# Refining a minibinder against FliS, substitution by substitution

The target is FliS, a bacterial chaperone that escorts flagellin for secretion.

Target sequence: MRGSIKKYQNNNLAFVEQADPHTLISLIMQHILGNLAGAKGAIDRKEIENKNKMLGKVIGLIGELQDSLDMEKGGEISENLYNLYTYMITQVSKANFTNSPEPLTEVISLISEIKSGWDGIPQEIRQQYNK

The starting binder has 84 residues: MEEKREKLREIFQLFAEILSESGDINLPKLLGIMAPLAFFLRNPENEEKARKFFEELEKKYGEKYPEKFKKIKELFEELIKENQ

Backbone model:
């Protein structure tokens, strides 16, 4: 569980090392969404072990995004994003504890909206990070 | 619902342009603008938080990018109104 991001990155090491930072964040969001959807299905089928595994991956991935924030330089922007990640982790944990899919639906909807906007960022902006 | 998403997406594109032009660009910072705005604008309960965050963004970028920020503000106020 705590090794989920490291294990995921190791399994995709060569690809991750070649991807630009925008693609890496988009892939992380895609995997969060996939595991949330899988966990909803596992809750419906009462597959407790699979639910725990998938939600553990989600919490680990969101936690890594949260740990990457520069709180000293980011000010209110970093603080608001940190608090949003905390909210998402709380909702995922609530769904896990109660075996209820509704908090997962909320997080799916939010991340989908963010990812839609993220994927729309123009290529010339993404290139700023390749220098 | 689809109209709201389109307006939010337009706000995100304008901020992406501002960050690109400002030389203060990094993708985590853009995400740090986009994600909390998306979250705050989903519910009328968060209007105060949305306005407070928007004021900080206006303080940081509004004078340097007045035309883009004027459009952002128009879209933001439309989204706030549509939550009612």
């Amino acid at each position: 569980m705590r090794g989920s991001i490291k294990k995921y990155q190791n399994n995709n090491l060569a690809f991750v090392e070649q991807a630009d930072p925008h693609t890496l964040i988009s892939l992380i969001m895609q995997h969060i969404l996939g595991n949330l959807a899988g966990a909803k299905g596992a809750i419906d089928r009462k597959e407790i072990e699979n639910k725990n595994k998938m939600l553990g991956k989600v919490i680990g991935l969101i936690g890594e995004l949260q740990d990457s924030l520069d709180m000293e330089k980011g000010g209110e922007i970093s603080e608001n994003l940190y608090n949003l990640y905390t909210y998402m982790i709380t909702q995922v944990s609530k769904a896990n504890f109660t075996n209820s899919p509704e908090p997962l639906t909320e997080v799916i909807s939010l991340i989908s909206e963010i990812k839609s906007g993220w994927d729309g960022i123009p290529q010339e902006i993404r290139q700023q990070y390749n220098k | 619902m689809e109209e709201k998403r389109e307006k939010l997406r337009e706000i995100f594109q304008l901020f992406a342009e501002i960050l690109s032009e400002s030389g203060d660009i990094n993708l985590p910072k853009l995400l740090g603008i986009m994600a909390p705005l998306a979250f705050f604008l989903r519910n009328p309960e968060n209007e105060e938080k949305a306005r407070k965050f928007f004021e900080e963004l206006e303080k940081k970028y509004g004078e340097k990018y007045p035309e883009k920020f004027k459009k952002i503000k128009e879209l933001f106020e439309e989204l706030i109104k549509e939550n009612q």

The site on FliS is mostly helical. It includes hydrophobic residues such as L84, L110, I114, W118 and I121, the acidic E76 and E113, and loop residues around D70 and Y129. Three binder helices and a loop face this surface.

All structures and outcomes here are computed predictions of the interface, not measurements. Each variant is made from the current lead, initially the starting design, and compared with it.

## Variant 1: A38S

A38S performs about the same as the current lead in silico and is not kept. Like alanine, serine at this helix 2 position only grazes the target's L110, E113 and I114, so the added hydroxyl appears to contribute little.

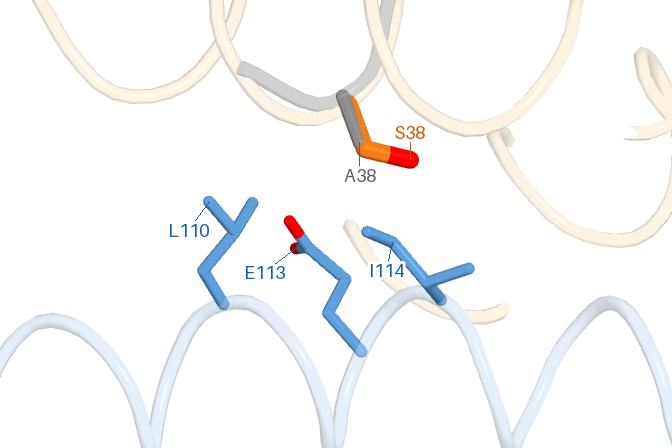
A38S beside target L110, E113 and I114, with the old side chain gray, the new one orange and target residues blue. Throughout, dashed lines are the polar contacts of just the one model drawn; some don't hold up in repeat predictions, and the text doesn't count them.

## Variant 2: R5E, L8A, F12V, I33P

This variant underperforms by a wide margin in silico, and no reliable complex is predicted. In the current lead, the binder's F12 rests on target G117 and its I33 on target I77. Valine may be too short to replace the ring, and proline may distort helix 2, but the simultaneous changes obscure the cause.

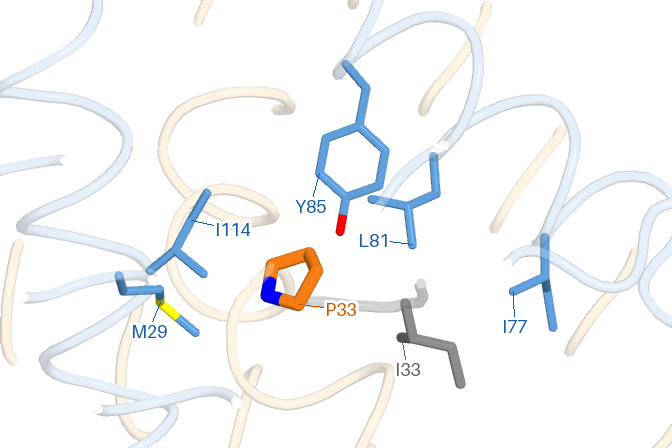
I33P, laid onto the current lead's pose, near target I77 and L81.

## Variant 3: E17L, F40P, K52R, E56R

Together these substitutions heavily underperform, leaving the binding mode uncertain. E56R removes a negative charge beside the target's E76, which seems chemically favorable. However, F40P puts proline into helix 2, and although F40 has no consistent target contact, a disturbed helix could displace neighbors that do.

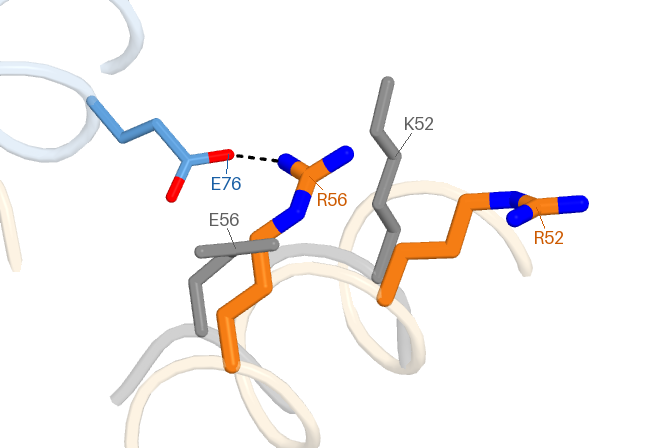
E56R and K52R near target E76.

## Variant 4: L31I, A38G, K52R, E56L

The variant falls far short of the current lead in silico, with no dependable placement on FliS. The binder's L31 normally lies against target W118. Isoleucine branches closer to the backbone and may fit differently, while glycine at 38 could loosen the same helix.

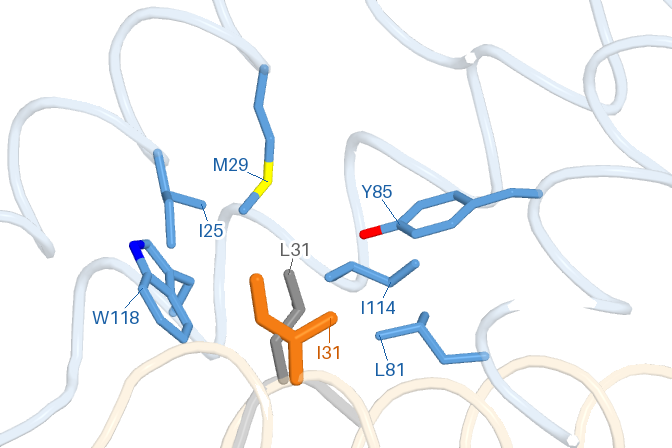
L31I, laid onto the current lead's pose, near target M29, L81 and W118.

## Variant 5: L31Y, A35G, F53S, L57I

This combination underperforms severely, and the model cannot settle on a complex. It alters the binder's contacts from L31 to target W118, from A35 to I114, and from F53 to I77 and N80. Adding bulk at 31 while stripping it from 35 and 53 plausibly spoils the hydrophobic fit.

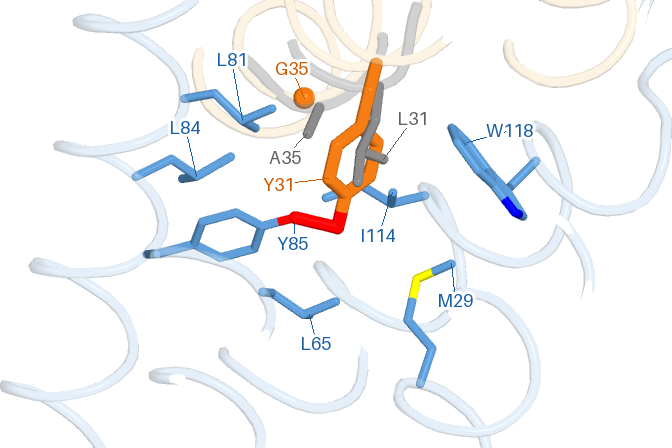
L31Y and A35G near target L81, I114 and W118.

## Variant 6: R5K, F12E

The pair greatly underperforms in silico and yields no trustworthy pose. R5K conserves charge at a marginal contact, making F12E the likelier cause. Target G117 has no side chain, so it offers a flat patch that should suit a ring better than a carboxylate.

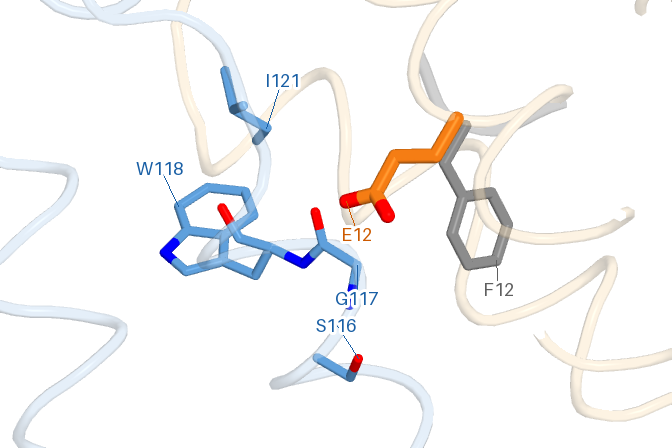
F12E, laid onto the current lead's pose, near target G117, W118 and I121.

## Variant 7: F12W, F39M, K52V, F53L

Here the variant underperforms drastically, without a credible docked structure. The binder's F12, F39 and F53 all touch FliS in the current lead, with F39 against target L84, Y87 and L110. Their replacements remain hydrophobic, suggesting that shape matters too.

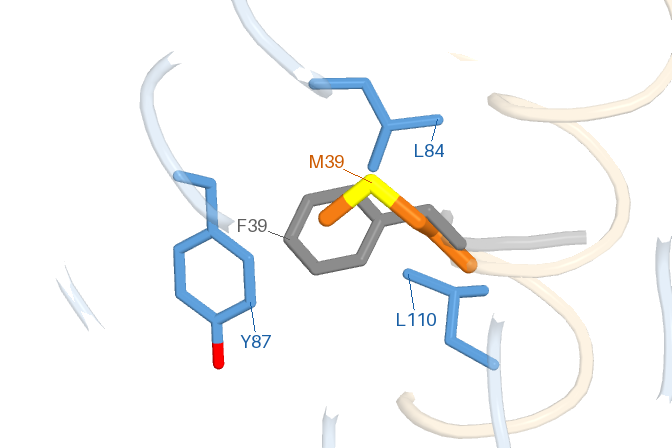
F39M near target L84, Y87 and L110.

## Variant 8: K4R

K4R outperforms by a large margin in silico and becomes the current lead. Lysine at this helix 1 position has no consistent target contact, whereas arginine lies against target E113 and forms a salt bridge with it. The charge is unchanged, so arginine's reach and broad guanidinium group probably explain the gain. The binder's R5 also settles against target S112.

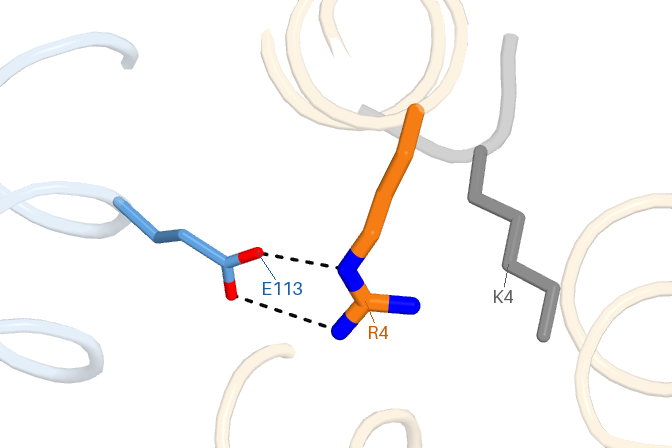
K4R beside target E113.

## Variant 9: Q13V, N26T, L27I, P28D

This set outperforms in silico, and all its substitutions carry forward. In helix 1, V13 keeps glutamine's contact with target P122 and adds I121. In the loop, T26 only brushes target Y129, as asparagine did.

At the start of helix 2, I27 trades target H22 for target I25 while keeping P21, W118 and Y129. D28 replaces a barely engaged proline, touching target L69 and hydrogen bonding to the backbone of D70. Both the hydrophobic fit and this polar anchor may help, but their contributions are not separated.

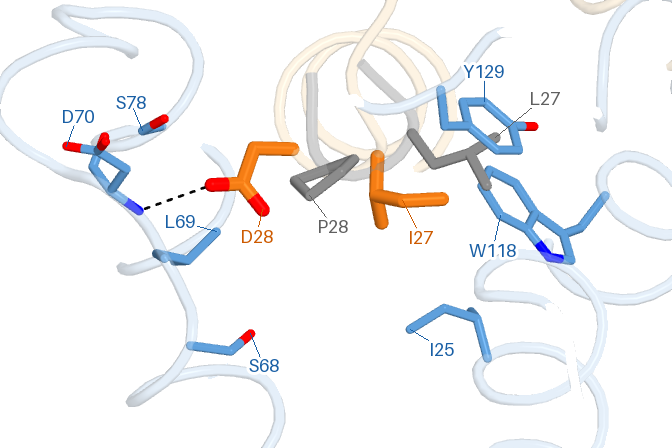
L27I and P28D near target I25, L69, D70, W118 and Y129.

## Variant 10: L8H, G32W, A38N, F39L

These substitutions sharply underperform, and the predicted pose becomes unreliable. The binder's G32 sits near target I77 and L81, where tryptophan may not fit. F39L also removes the ring that lies against target L84, Y87 and L110.

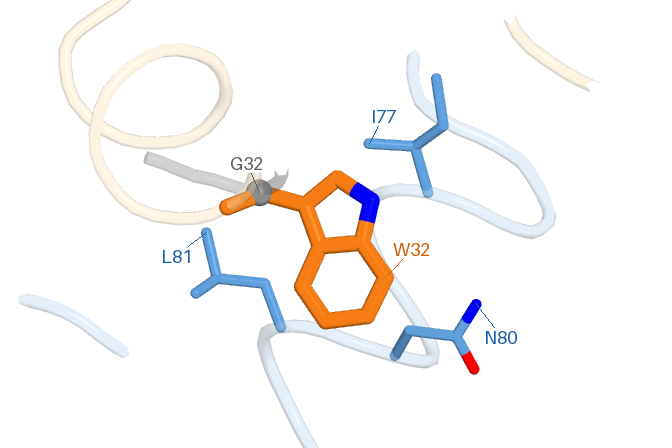
G32W near target I77, N80 and L81.

## Variant 11: F12Y, G23D, A35L, F53D

In silico, this variant substantially underperforms. Binder Y12 still covers target G117, and L35 extends alanine's contact with target I114 to L81, L84 and M88. Meanwhile, binder R9 loses its packing against target S116 and G117. The larger leucine may shift the helices, or aspartate at 53 may destabilize the binder.

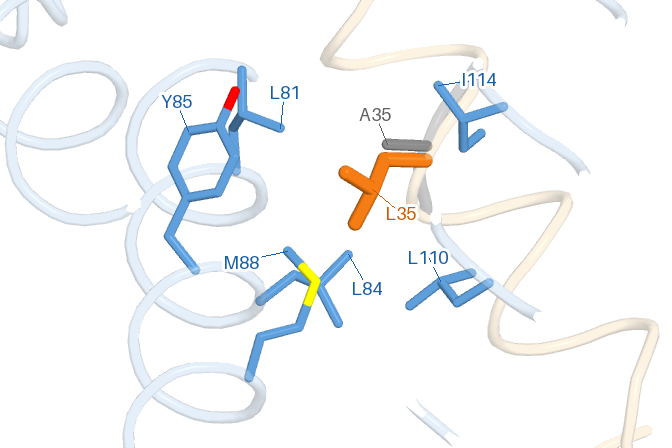
A35L among target L81, L84, M88 and I114.

## Variant 12: L8H, I25N, M34N, A35M

The variant trails the current lead by a long way in silico. Binder M35 reaches further across the target's hydrophobic surface, and N25 gains a hydrogen bond to the backbone of target Q128. But N34 gives up methionine's packing on target G117 and W118, and the binder's R4 salt bridge and D28 hydrogen bond disappear. These losses plausibly outweigh the gains.

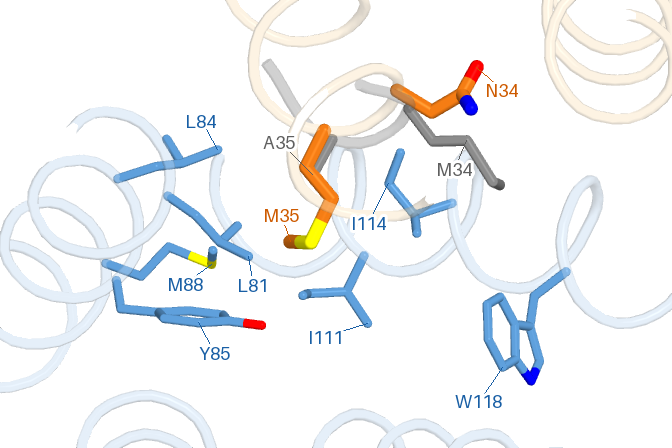
A35M and M34N near target L81, L84, I114 and W118.

## Variant 13: G23D, I25F

These loop substitutions strongly underperform in silico. Binder F25 touches target Q128 and Y129 just as isoleucine did, and D23, like glycine, makes no lasting contact. Those contacts do not explain the drop, though binder D28 loses its hydrogen bond to target D70. Replacing a flexible glycine or enlarging residue 25 may strain the loop.

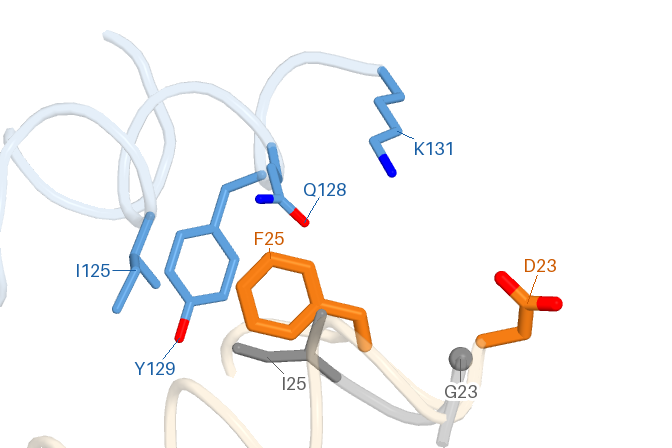
I25F and G23D near target I125, Q128 and Y129.

## Variant 14: L8F, A16D, L30V, F39Y

This combination underperforms in silico. Binder F8 and Y39 keep their predecessors' partners, and D16 adds a hydrogen bond to target Y129. However, D16 places a charge against target I121 and I125, the shorter V30 loses I121, and binder M34 slips off target G117 and W118. Poorer hydrophobic packing is a reasonable explanation.

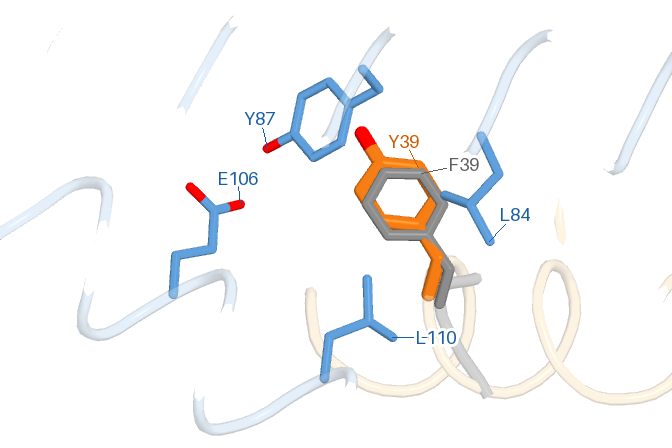
F39Y near target L84, Y87 and L110.

## Variant 15: L8I, A16L, D28F, E56Q

The result is a steep underperformance, with no convincing complex. Phenylalanine at binder position 28 cannot reproduce aspartate's hydrogen bond to the target's D70 backbone. Leucine at 16 may also crowd target I121 and I125, which alanine already reaches.

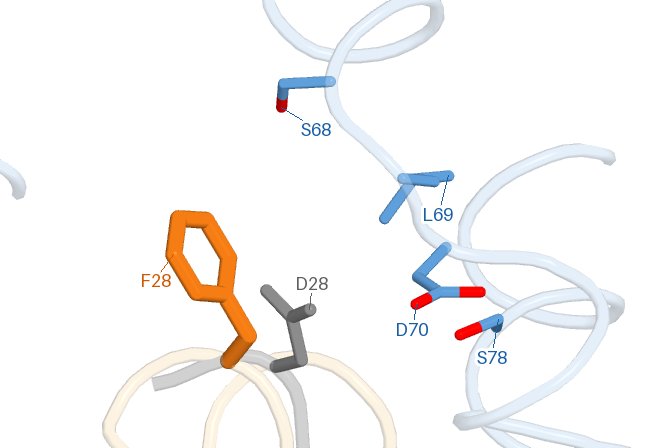
D28F near target S68, L69 and D70.

## Variant 16: P36Q, A38S

The pair outperforms in silico and becomes the current lead. Binder S38 now rests against target E113, while Q36 has less contact with target N80 than proline had. Elsewhere, binder L31 gains target M29 and binder I33 regains I77.

Removing proline may let helix 2 seat better. A38S alone made no appreciable difference, but that was on the starting design, so P36Q cannot take sole credit.

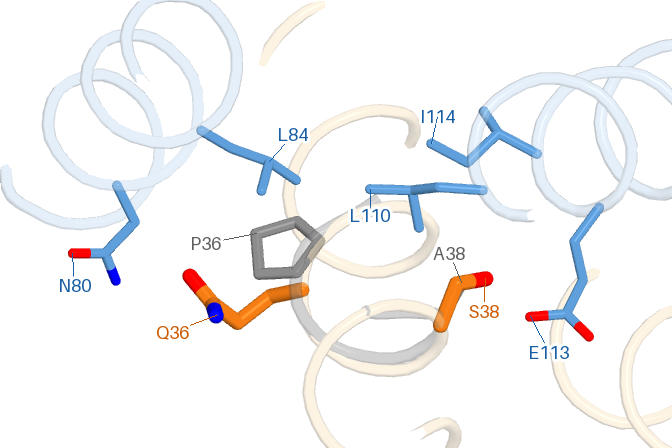
A38S and P36Q near target N80, L110 and E113.

## Variant 17: T26Q, Q36N

This variant underperforms in silico. Binder N36 restores packing against target N80, but Q26 loses the contact threonine now makes with target N130, and binder R42 loses target L110. Contact with N80 appears insufficient to offset the other changes.

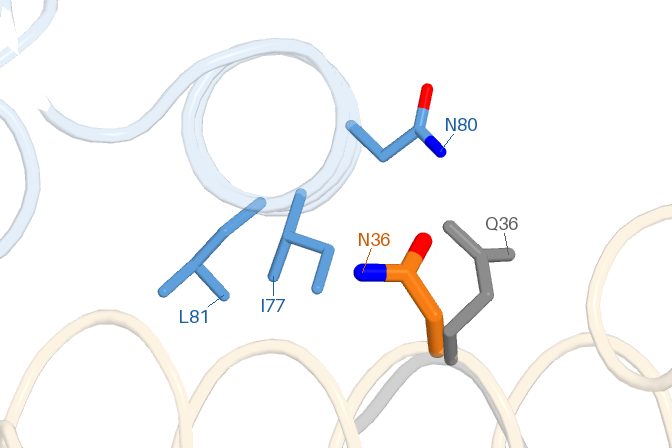
Q36N near target I77, N80 and L81.

## Variant 18: L8T, E17A

With these helix 1 substitutions, the design underperforms in silico. Binder T8 keeps leucine's contact with target E113 and adds a hydrogen bond, while A17, like glutamate, only skims target I125. The contacts do not account for the decline, although threonine's lower helix propensity might contribute.

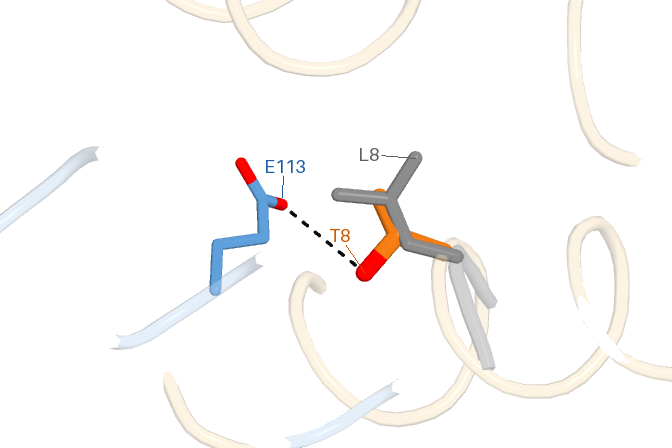
L8T beside target E113.

## The resulting design

Variant 16 is the best overall, carrying K4R, Q13V, N26T, L27I, P28D, P36Q and A38S. It far outperforms the starting design in silico, and its interface is predicted with confidence.

Final sequence: MEERREKLREIFVLFAEILSESGDITIDKLLGIMAQLSFFLRNPENEEKARKFFEELEKKYGEKYPEKFKKIKELFEELIKENQ

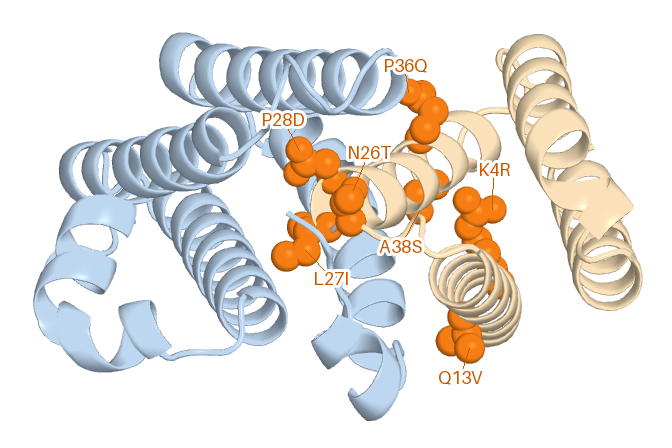
The whole final complex, with the target pale blue, the binder pale orange and side chains that differ from the start as orange spheres.

## What FliS wants from a binder

The predictions favor a hydrophobic center. Binder F12 and M34 cover target G117, while I27, L30, L31 and M34 surround target W118. F39 lies against target L84, Y87 and L110, and small alanines at 16 and 35 meet target I121 and I114, respectively.

Around that center, the models favor well-placed polar groups. Arginines at binder positions 4 and 42 form salt bridges with target E113, with K4R the only gain traced to a single substitution. Binder R9 hydrogen bonds to target S116, and D28 to the D70 backbone. In the binder's loop, I25 and T26 hold the target's Q128 to N130 stretch.

The predictions argue against proline within helix 2, charge on the hydrophobic patches, and resizing the central side chains, though this evidence comes from combined substitutions. An extra contact or hydrogen bond is no guarantee of better predicted binding, particularly when established contacts are lost along the way.